The target is RNA 2',3'-cyclic phosphodiesterase from the Bacteroidota/Chlorobiota group, possibly one domain of it: MASVRTFIAFDTPEAIRQSIMAFQSELRKSGADVRWESPDKFHVTIKFLGNVDESRLPGLTRQIQSACENHRSFEIWYRGAGGFPDLKHPRVIWLGCENEDGTLARIKSSLDALLLPDGFEIEERPFRPHITLGRIRSPKGLHHLTPKLENLTFEPQMGTIREVLVVKSVLRPQGAAYTVLSSIQLQS

The starting binder is a nanobody, numbered sequentially along its chain: QVQLVESGGGLVQPGGSLRLSCAASGFTLSDFYVNWYRQVPGQGLEWVTSIGVYGTARYADSVKGRFTVSRDNPKSTVSLQMNSLKPEDTGVYYCMAESQEDPLYDHWGQGTQVTVSS

The two are predicted to dock like this:
């Protein structure tokens, strides 16, 4: 029985993707030992499901659709940059995302509530939507990267999100490969 | 400094039991999903079970009812109790910890061999 690593996300509008690419390019000049994310993979994860039996995917996808389809398209501000868990010892370098009218939080809550009976836990930590720019491989060169994160400015940009994606992640020697399994259109 | 180490593998007869352990050092396992995978010779990795941050377990159909995963957050360990073992369960068992925020594997163990043979 095959399993599929699955997550729920939204993609990055093209103009925003180009701006993030330019910002990431400046960060790469630090020379830090970072596995920088490919710009075609820039996304915001709403909920990670982990490994799911392939036989359950059609039913699960229908549940995800029902949780999302009655929510409206929403605006995202792309602004701010930082690291998880913090800038002293980061593992992930990120660009921040913020939805001011609460729609994204409501979508997250709907997914959490609908999927809980199927064993998908709700996280206690605050939902922190972000785009992963890179993943730290070692502390080598980190002292050059941290000042750039603190001093460089990403000009805030707003995009409109009209769909939510169900995405398959397959581990490859050269990094994860993502495949969209389903796209759920949000209301106008 | 960051490590996951599996233990408890070995040779067992069909119908027997083994208890695998996955111990973390250098980080807090309590904030991670923990997965067990197994590698059968000549095949890729097969997902066996996952345990969430609050202890909610999910199982592959092939092991449901026979395997039980649990976590002991104070000890930074996850255990896999394997009962009613079959020859098909033979393989190298790996634990893997991953963050919910970034769905890439963060830490893998070295693996422990389980052999079910009469």
């Amino acid at each position: 029985m095959a399993s599929v690593r699955t997550f729920i996300a939204f993609d990055t509008p093209e103009a925003i993707r180009q701006s993030i690419m330019a910002f990431q390019s400046e960060l790469r000049k630090s020379g830090a030992d970072v596995r920088w994310e490919s710009p075609d993979k820039f996304h915001v994860t709403i909920k990670f499901l982990g490994n799911v039996d392939e036989s359950r995917l059609p039913g699960l996808t229908r549940q995800i659709q029902s949780a999302c389809e009655n929510h409206r398209s929403f605006e995202i501000w792309y602004r701010g940059a930082g690291g998880f868990p913090d800038l002293k010892h980061p593992r992930v370098i990120w660009l921040g995302c913020e939805n001011e009218d609460g729609t994204l939080a409501r979508i997250k809550s709907s997914l959490d509530a609908l999927l809980l009976p199927d064993g998908f836990e709700i996280e206690e930590r605050p939902f922190r939507p972000h785009i992963t720019l890179g993943r730290i491989r070692s502390p080598k060169g980190l002292h050059h990267l941290t000042p750039k994160l603190e001093n460089l400015t990403f000009e805030p940009q707003m995009g409109t999100i009209r769909e939510v994606l169900v995405v398959k992640s397959v581990l490859r020697p050269q990094g994860a490969a993502y495949t969209v399994l389903s796209s759920i259109q949000l209301q106008s | 400094q960051v490590q996951l180490v599996e233990s408890g593998g070995g040779l067992v007869q069909p119908g027997g039991s083994l208890r695998l352990s996955c111990a973390a050092s250098g980080f807090t396992l309590s904030d991670f999903y923990v997965n067990w995978y197994r590698q059968v010779p000549g095949q890729g990795l097969e997902w066996v079970t996952s345990i969430g941050v609050y202890g909610t377990a999910r199982y592959a159909d092939s092991v449901k009812g026979r395997f039980t995963v649990s976590r002991d957050n104070p000890k930074s360990t996850v255990s896999l109790q394997m009962n009613s073992l079959k020859p098909e369960d033979t393989g190298v068992y790996y634990c893997m910890a991953e963050s919910q925020e970034d769905p890439l594997y963060d830490h893998w163990g070295q693996g422990t061999q389980v052999t079910v043979s009469s």

The target's site includes strand residues F48 to N51, a loop carrying E121, E123 and E124, and basic residues such as R5, R35, R91 and R135. All structures and binding changes here come from computation, not measurement. Every mutation is in the binder, and each mutant is compared with the parent sequence, the best design so far.

## Mutant 1

Is a colleague right that E101→L in CDR3 weakens binding?

Prediction: No, binding strengthens, and the mutation is kept. E101 forms salt bridges with target R125 and R128 and packs against F84, whereas leucine only grazes target H130. Binder Y54 gains packing and a hydrogen bond with target E123, so a shift nearby may outweigh the lost charge pairs.

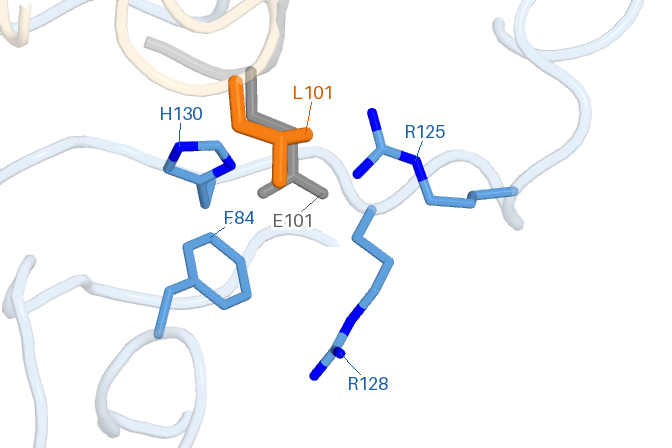
E101→L with target F84, R125, R128 and H130; the old side chain is gray, the new one orange and the target blue. Here and below, any dashes link polar atoms that lie close in one sampled model; a bond that most other predictions lack is treated as absent in the text.

## Mutant 2

Does G52→S in CDR2 improve affinity?

Prediction: No, affinity drops sharply, and no reliable complex emerges. G52 hardly meets target E121, but the binder residues following it hydrogen-bond there. A side chain may crowd or reshape this turn.

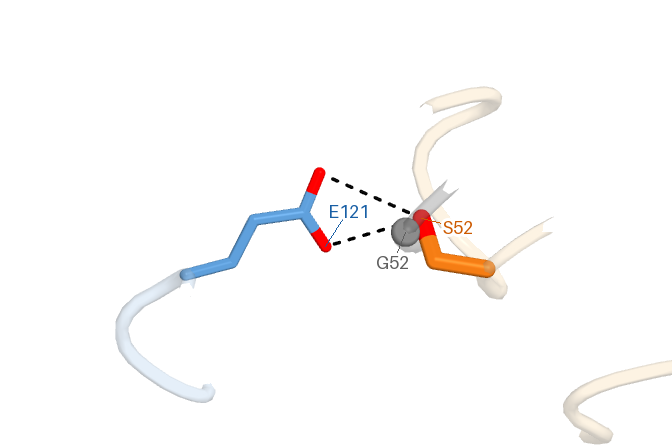
G52→S with target E121.

## Mutant 3

Is L104→V in CDR3 harmful or helpful?

Prediction: Neither, so leucine stays. Both side chains rest against target R135 and Y178, suggesting that the smaller one suffices, although binder D102 loses contact with target V92.

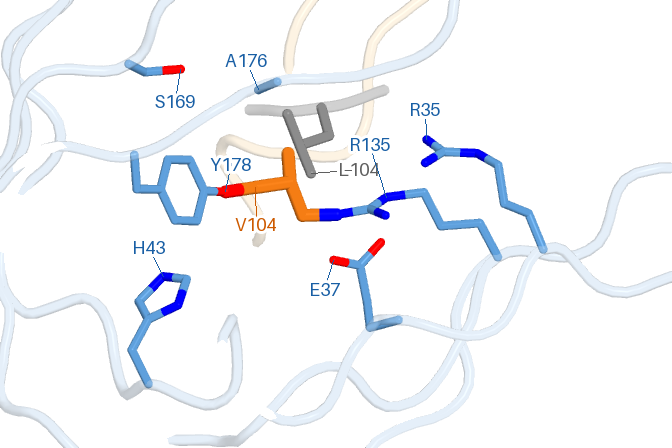
L104→V with target R35, R135 and Y178.

## Mutant 4

What is the binding consequence of E98→R in CDR3?

Prediction: Greatly reduced binding, with no dependable placement on the target. E98 pairs with target R5 and packs against F48. Arginine probably replaces that attraction with repulsion and adds bulk.

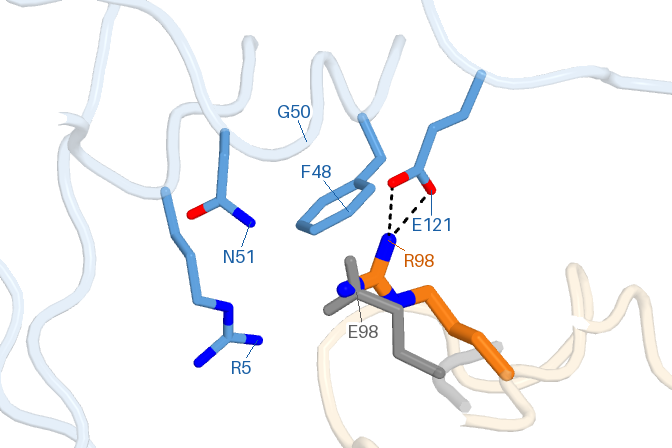
E98→R with target R5 and F48.

## Mutant 5

Does R58→I in CDR2 hurt or help?

Prediction: It hurts badly, leaving the binding mode uncertain. R58 hydrogen-bonds to the target backbone at L49 and N51 and lies against G119 and F120. Isoleucine has neither the reach nor the donor groups, which likely explains the loss.

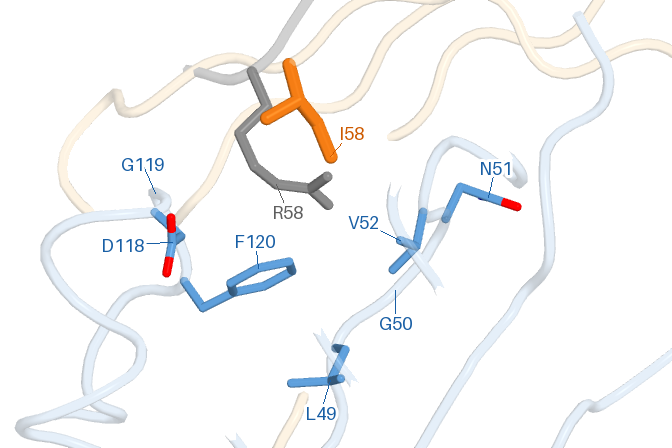
R58→I with target L49, N51, G119 and F120.

## Mutant 6

Is it true that V53→N in CDR2, with E98→V and L104→Q in CDR3, binds more poorly than the parent sequence?

Prediction: Yes. N53 keeps the backbone bond to target E121, and Q104 adds a hydrogen bond to target Y178. V98 still touches target F48 but cannot pair with R5, a plausible cost that this combination does not isolate.

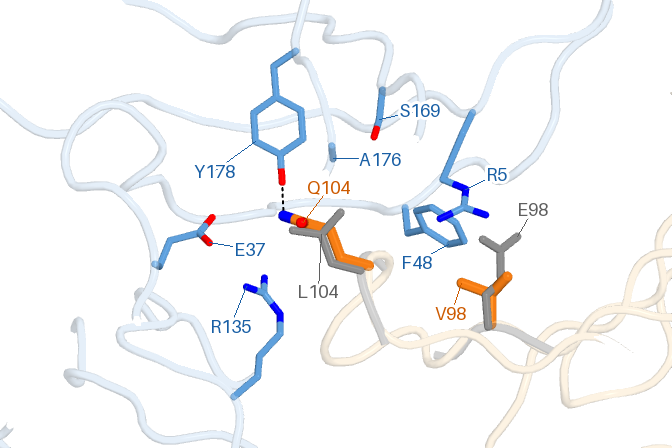
L104→Q and E98→V with target R5, F48, R135 and Y178.

## Mutant 7

Can Y54→L in CDR2 raise affinity?

Prediction: No, affinity is steady, and tyrosine stays. Leucine gives up hydrogen bonds to target E123 and the E124 backbone, but keeps its own backbone bond to E121 and packs against E121 and E124. The tyrosine hydroxyl appears dispensable.

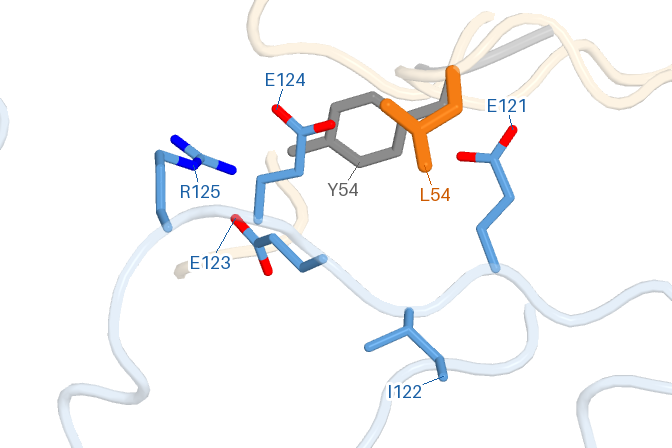
Y54→L with target E121, E123 and E124.

## Mutant 8

Is L104→E in CDR3 helpful or harmful to the complex?

Prediction: Helpful, and it joins the parent sequence. Where leucine simply packs, glutamate forms salt bridges with target R35, K41 and R135, plus hydrogen bonds to Y178 and the A176 backbone. This basic cluster seems to offset repulsion from target E37.

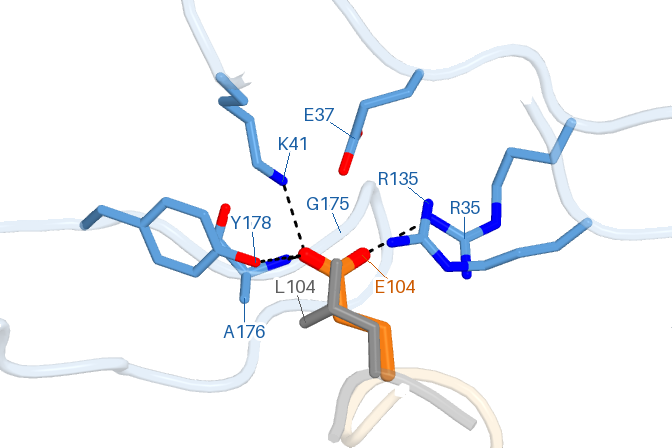
L104→E with target R35, E37, K41, R135, A176 and Y178.

## Mutant 9

How does binding respond to Y54→F in CDR2 with E98→T and Q100→E in CDR3?

Prediction: It is reduced. F54 loses tyrosine's side-chain hydrogen bonds, and E100 brings negative charge near target E124. T98 loses the salt bridge to target R5, although binder D106 picks one up. Since leucine is tolerated at 54, the charge changes are likelier causes.

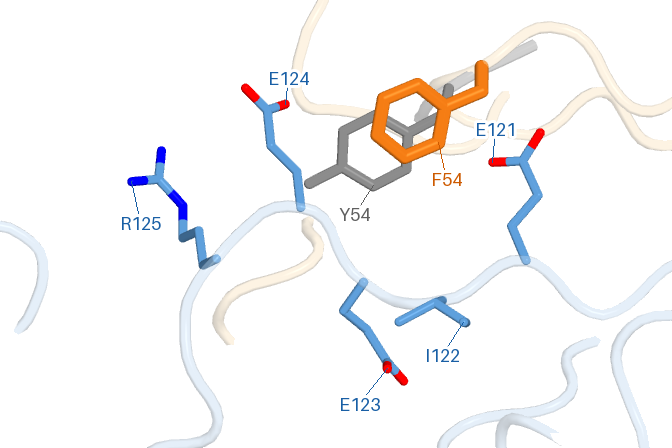
Y54→F with target E121, E123 and E124.

## Mutant 10

Does P103→I in CDR3 help or hurt?

Prediction: Neither, so proline remains. Isoleucine keeps the contact with target F48, reaches F7 and Y178, and makes a backbone hydrogen bond to R5. Losing proline's rigidity may cancel these gains.

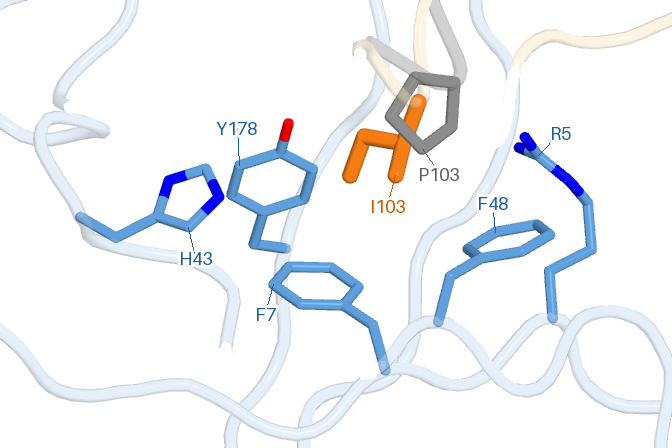
P103→I with target R5, F7, F48 and Y178.

## Mutant 11

A colleague expects E104→I in CDR3 to weaken binding; is that so?

Prediction: Yes. Isoleucine retains only packing against target R135. The salt bridges and hydrogen bonds vanish, and this branched side chain apparently offers too little in exchange.

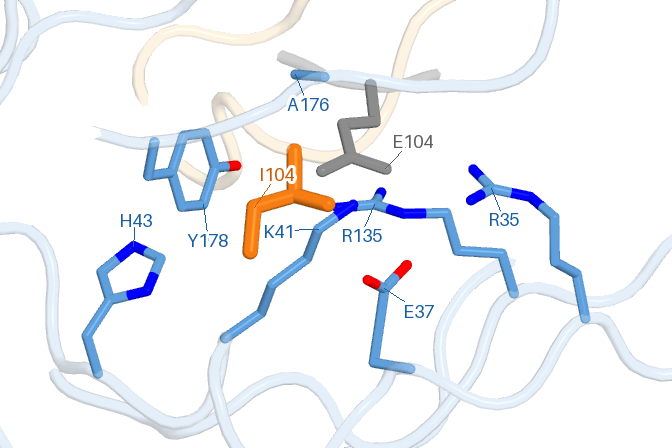
E104→I with target R35, K41, R135 and A176.

## Mutant 12

Does affinity improve with F32→Y in CDR1?

Prediction: No, it is comparable, and phenylalanine stays. F32 has no consistent target contact, and tyrosine merely brushes target R91, probably too lightly to matter.

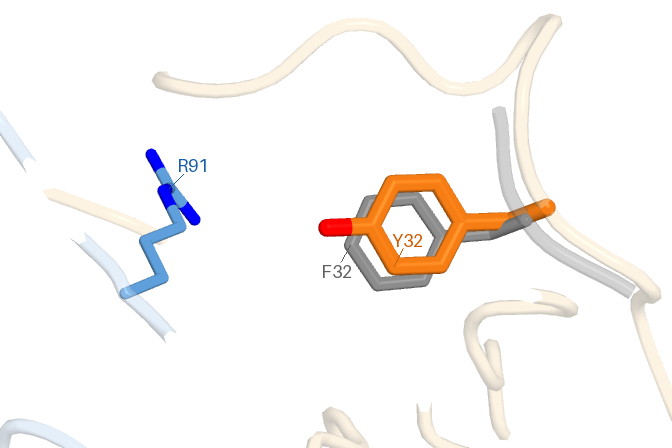
F32→Y with target R91.

## Mutant 13

Is Y33→I in CDR1, with Y105→D and D106→N in CDR3, harmful or helpful?

Prediction: Very helpful, and all three are kept. Y33 only skims target L49, whereas I33 packs against F48. D105 turns packing on target R91 into a salt bridge, while position 106 remains marginally in touch with target L171. Hydrophobic fit and charge pairing may both contribute, but neither is tested alone.

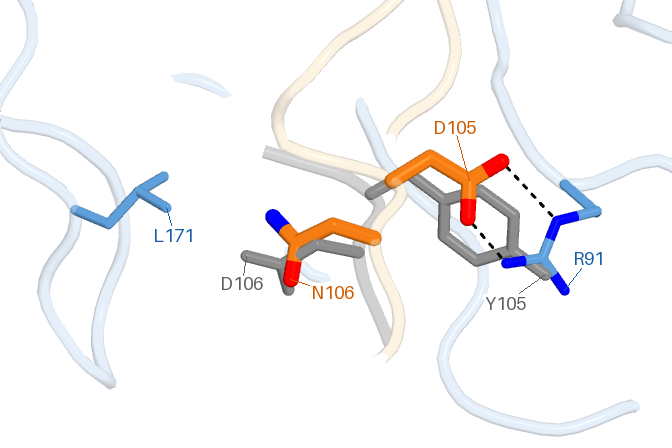
Y105→D and D106→N with target R91 and L171.

## Mutant 14

What follows for binding from Y54→L and R58→Y in CDR2 with D105→S in CDR3?

Prediction: Reduced binding. Y58 bonds to the target backbone at G119 instead of L49 and N51, and S105 loses the salt bridge to target R91. L54 sheds hydrogen bonds but is neutral alone in an earlier parent sequence, so suspicion falls on the other two.

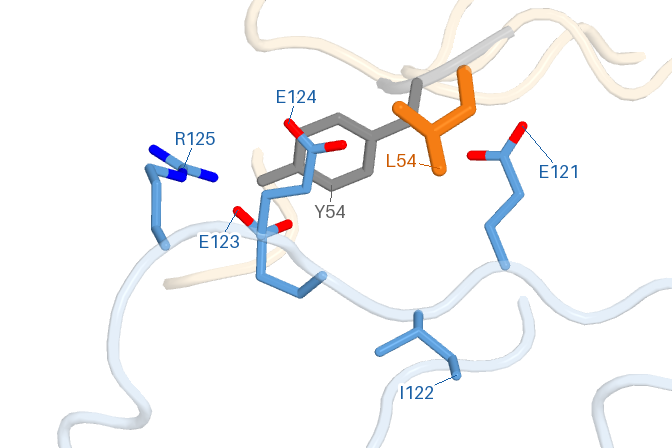
Y54→L with target E121, E123 and E124.

## Mutant 15

Does Q100→P in CDR3 hurt or help binding?

Prediction: It helps, and is carried forward. Glutamine's hydrogen bond to target E123 gives way to proline packing against F48. Binder L101 now meets target E123, and binder E46 bonds to the target's M1 backbone, though binder D102 loses some packing. Proline may both cover the aromatic ring and stiffen the loop.

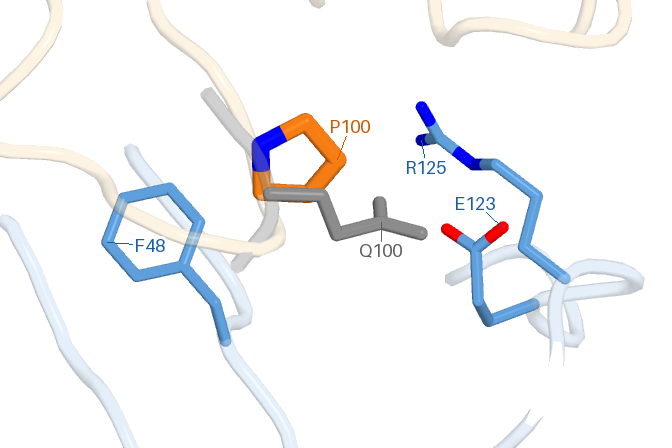
Q100→P with target F48, E123 and R125.

## Mutant 16

Is it true that E104→L in CDR3 binds more poorly than the parent sequence?

Prediction: No, binding is comparable, and glutamate stays. Leucine loses the salt bridges but packs against target R135 and A176. The contacts do not explain why glutamate's earlier advantage disappears; it may depend on the rest of the loop.

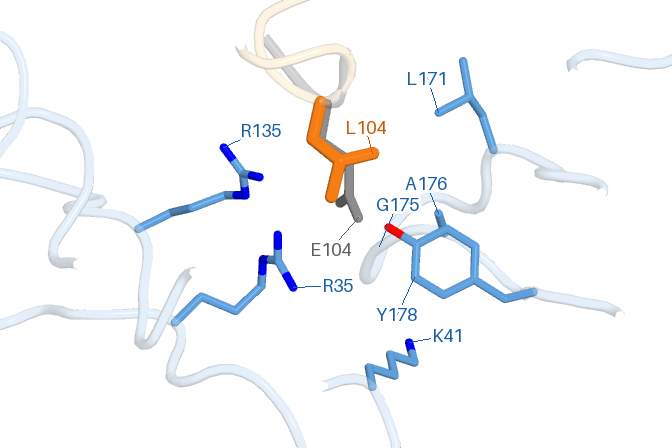
E104→L with target R35, K41, R135 and A176.

## Mutant 17

Does I33→L in CDR1, with S50→I and Y54→G in CDR2, improve affinity?

Prediction: No, affinity drops. L33 still packs against target F48, while I50 loses a faint contact with target N51. G54 keeps the backbone bond to target E121 but has no side chain to cover the acidic loop. That lost packing is a plausible cause, though other contacts shift too.

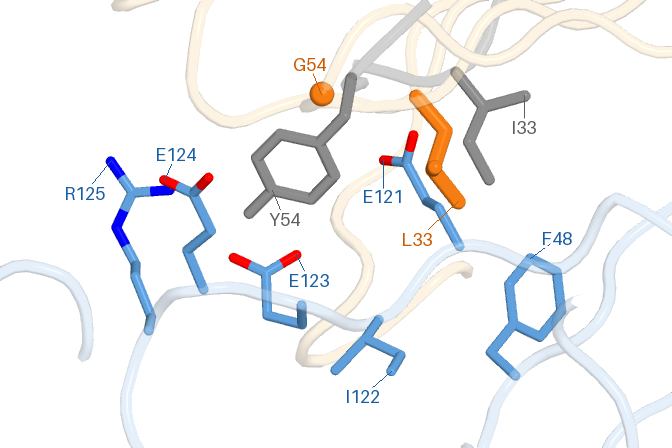
Y54→G and I33→L with target F48, E121, E123 and E124.

## Mutant 18

Is V53→P in CDR2 harmful or helpful?

Prediction: Roughly neutral, so valine stays. Proline lacks an amide hydrogen and loses the backbone bond to target E121. Neighbouring binder residues also bond to E121 and may compensate.

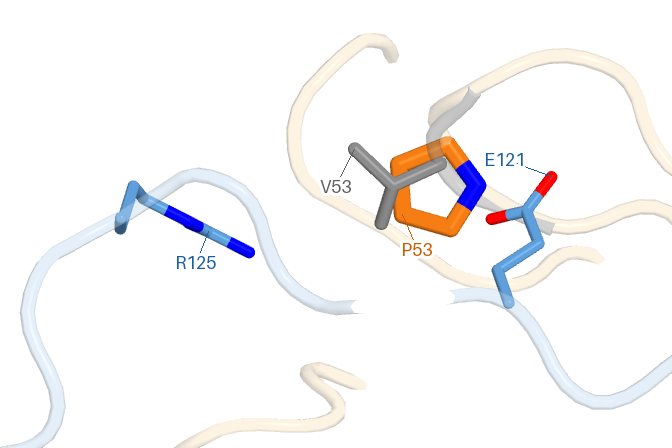
V53→P with target E121 and R125.

## The resulting design

The best design is mutant 15, which carries Y33→I, Q100→P, E101→L, L104→E, Y105→D and D106→N. It is predicted to bind far better than the starting nanobody, with a confidently modelled interface.

Its sequence is: QVQLVESGGGLVQPGGSLRLSCAASGFTLSDFIVNWYRQVPGQGLEWVTSIGVYGTARYADSVKGRFTVSRDNPKSTVSLQMNSLKPEDTGVYYCMAESPLDPEDNHWGQGTQVTVSS

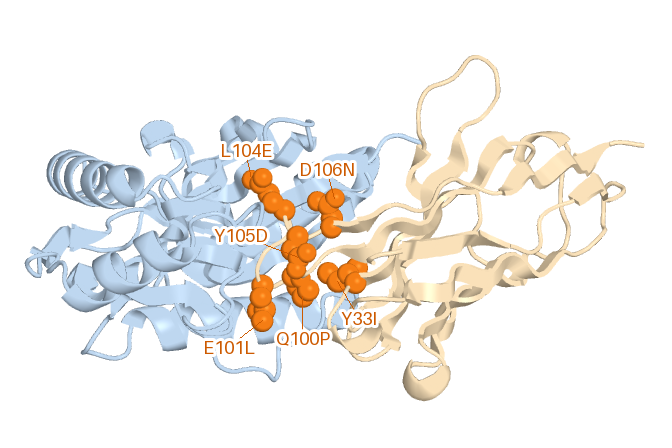
The final complex, with the target pale blue, the binder pale orange and side chains that differ from the start as orange spheres.

## What this target wants

The predictions favor a CDR2 that holds target E121 through the backbone of binder residues 53 to 56, with glycine at 52 and arginine at 58 reaching the target backbone at L49 and N51. Position 54 accepts tyrosine or leucine. Target F48 appears to suit nonpolar partners, here binder I33, P100 and P103.

Acidic CDR3 residues are favored opposite several basic target residues: binder E98 faces R5, and binder E104 faces R35, K41 and R135, although leucine eventually does as well at 104. Binder D105 arrives with the large predicted gain, but its salt bridge to target R91 is not among the final model's contacts. Charge pairing is not always preferred, since leucine outperforms glutamate at binder position 101.

The predictions argue most strongly against serine at binder position 52, arginine at 98 and isoleucine at 58, and also against isoleucine at 104. Combined mutants suggest, less firmly, avoiding neutral residues at 98, glycine at 54 and an acid at 100 beside the target's acidic loop.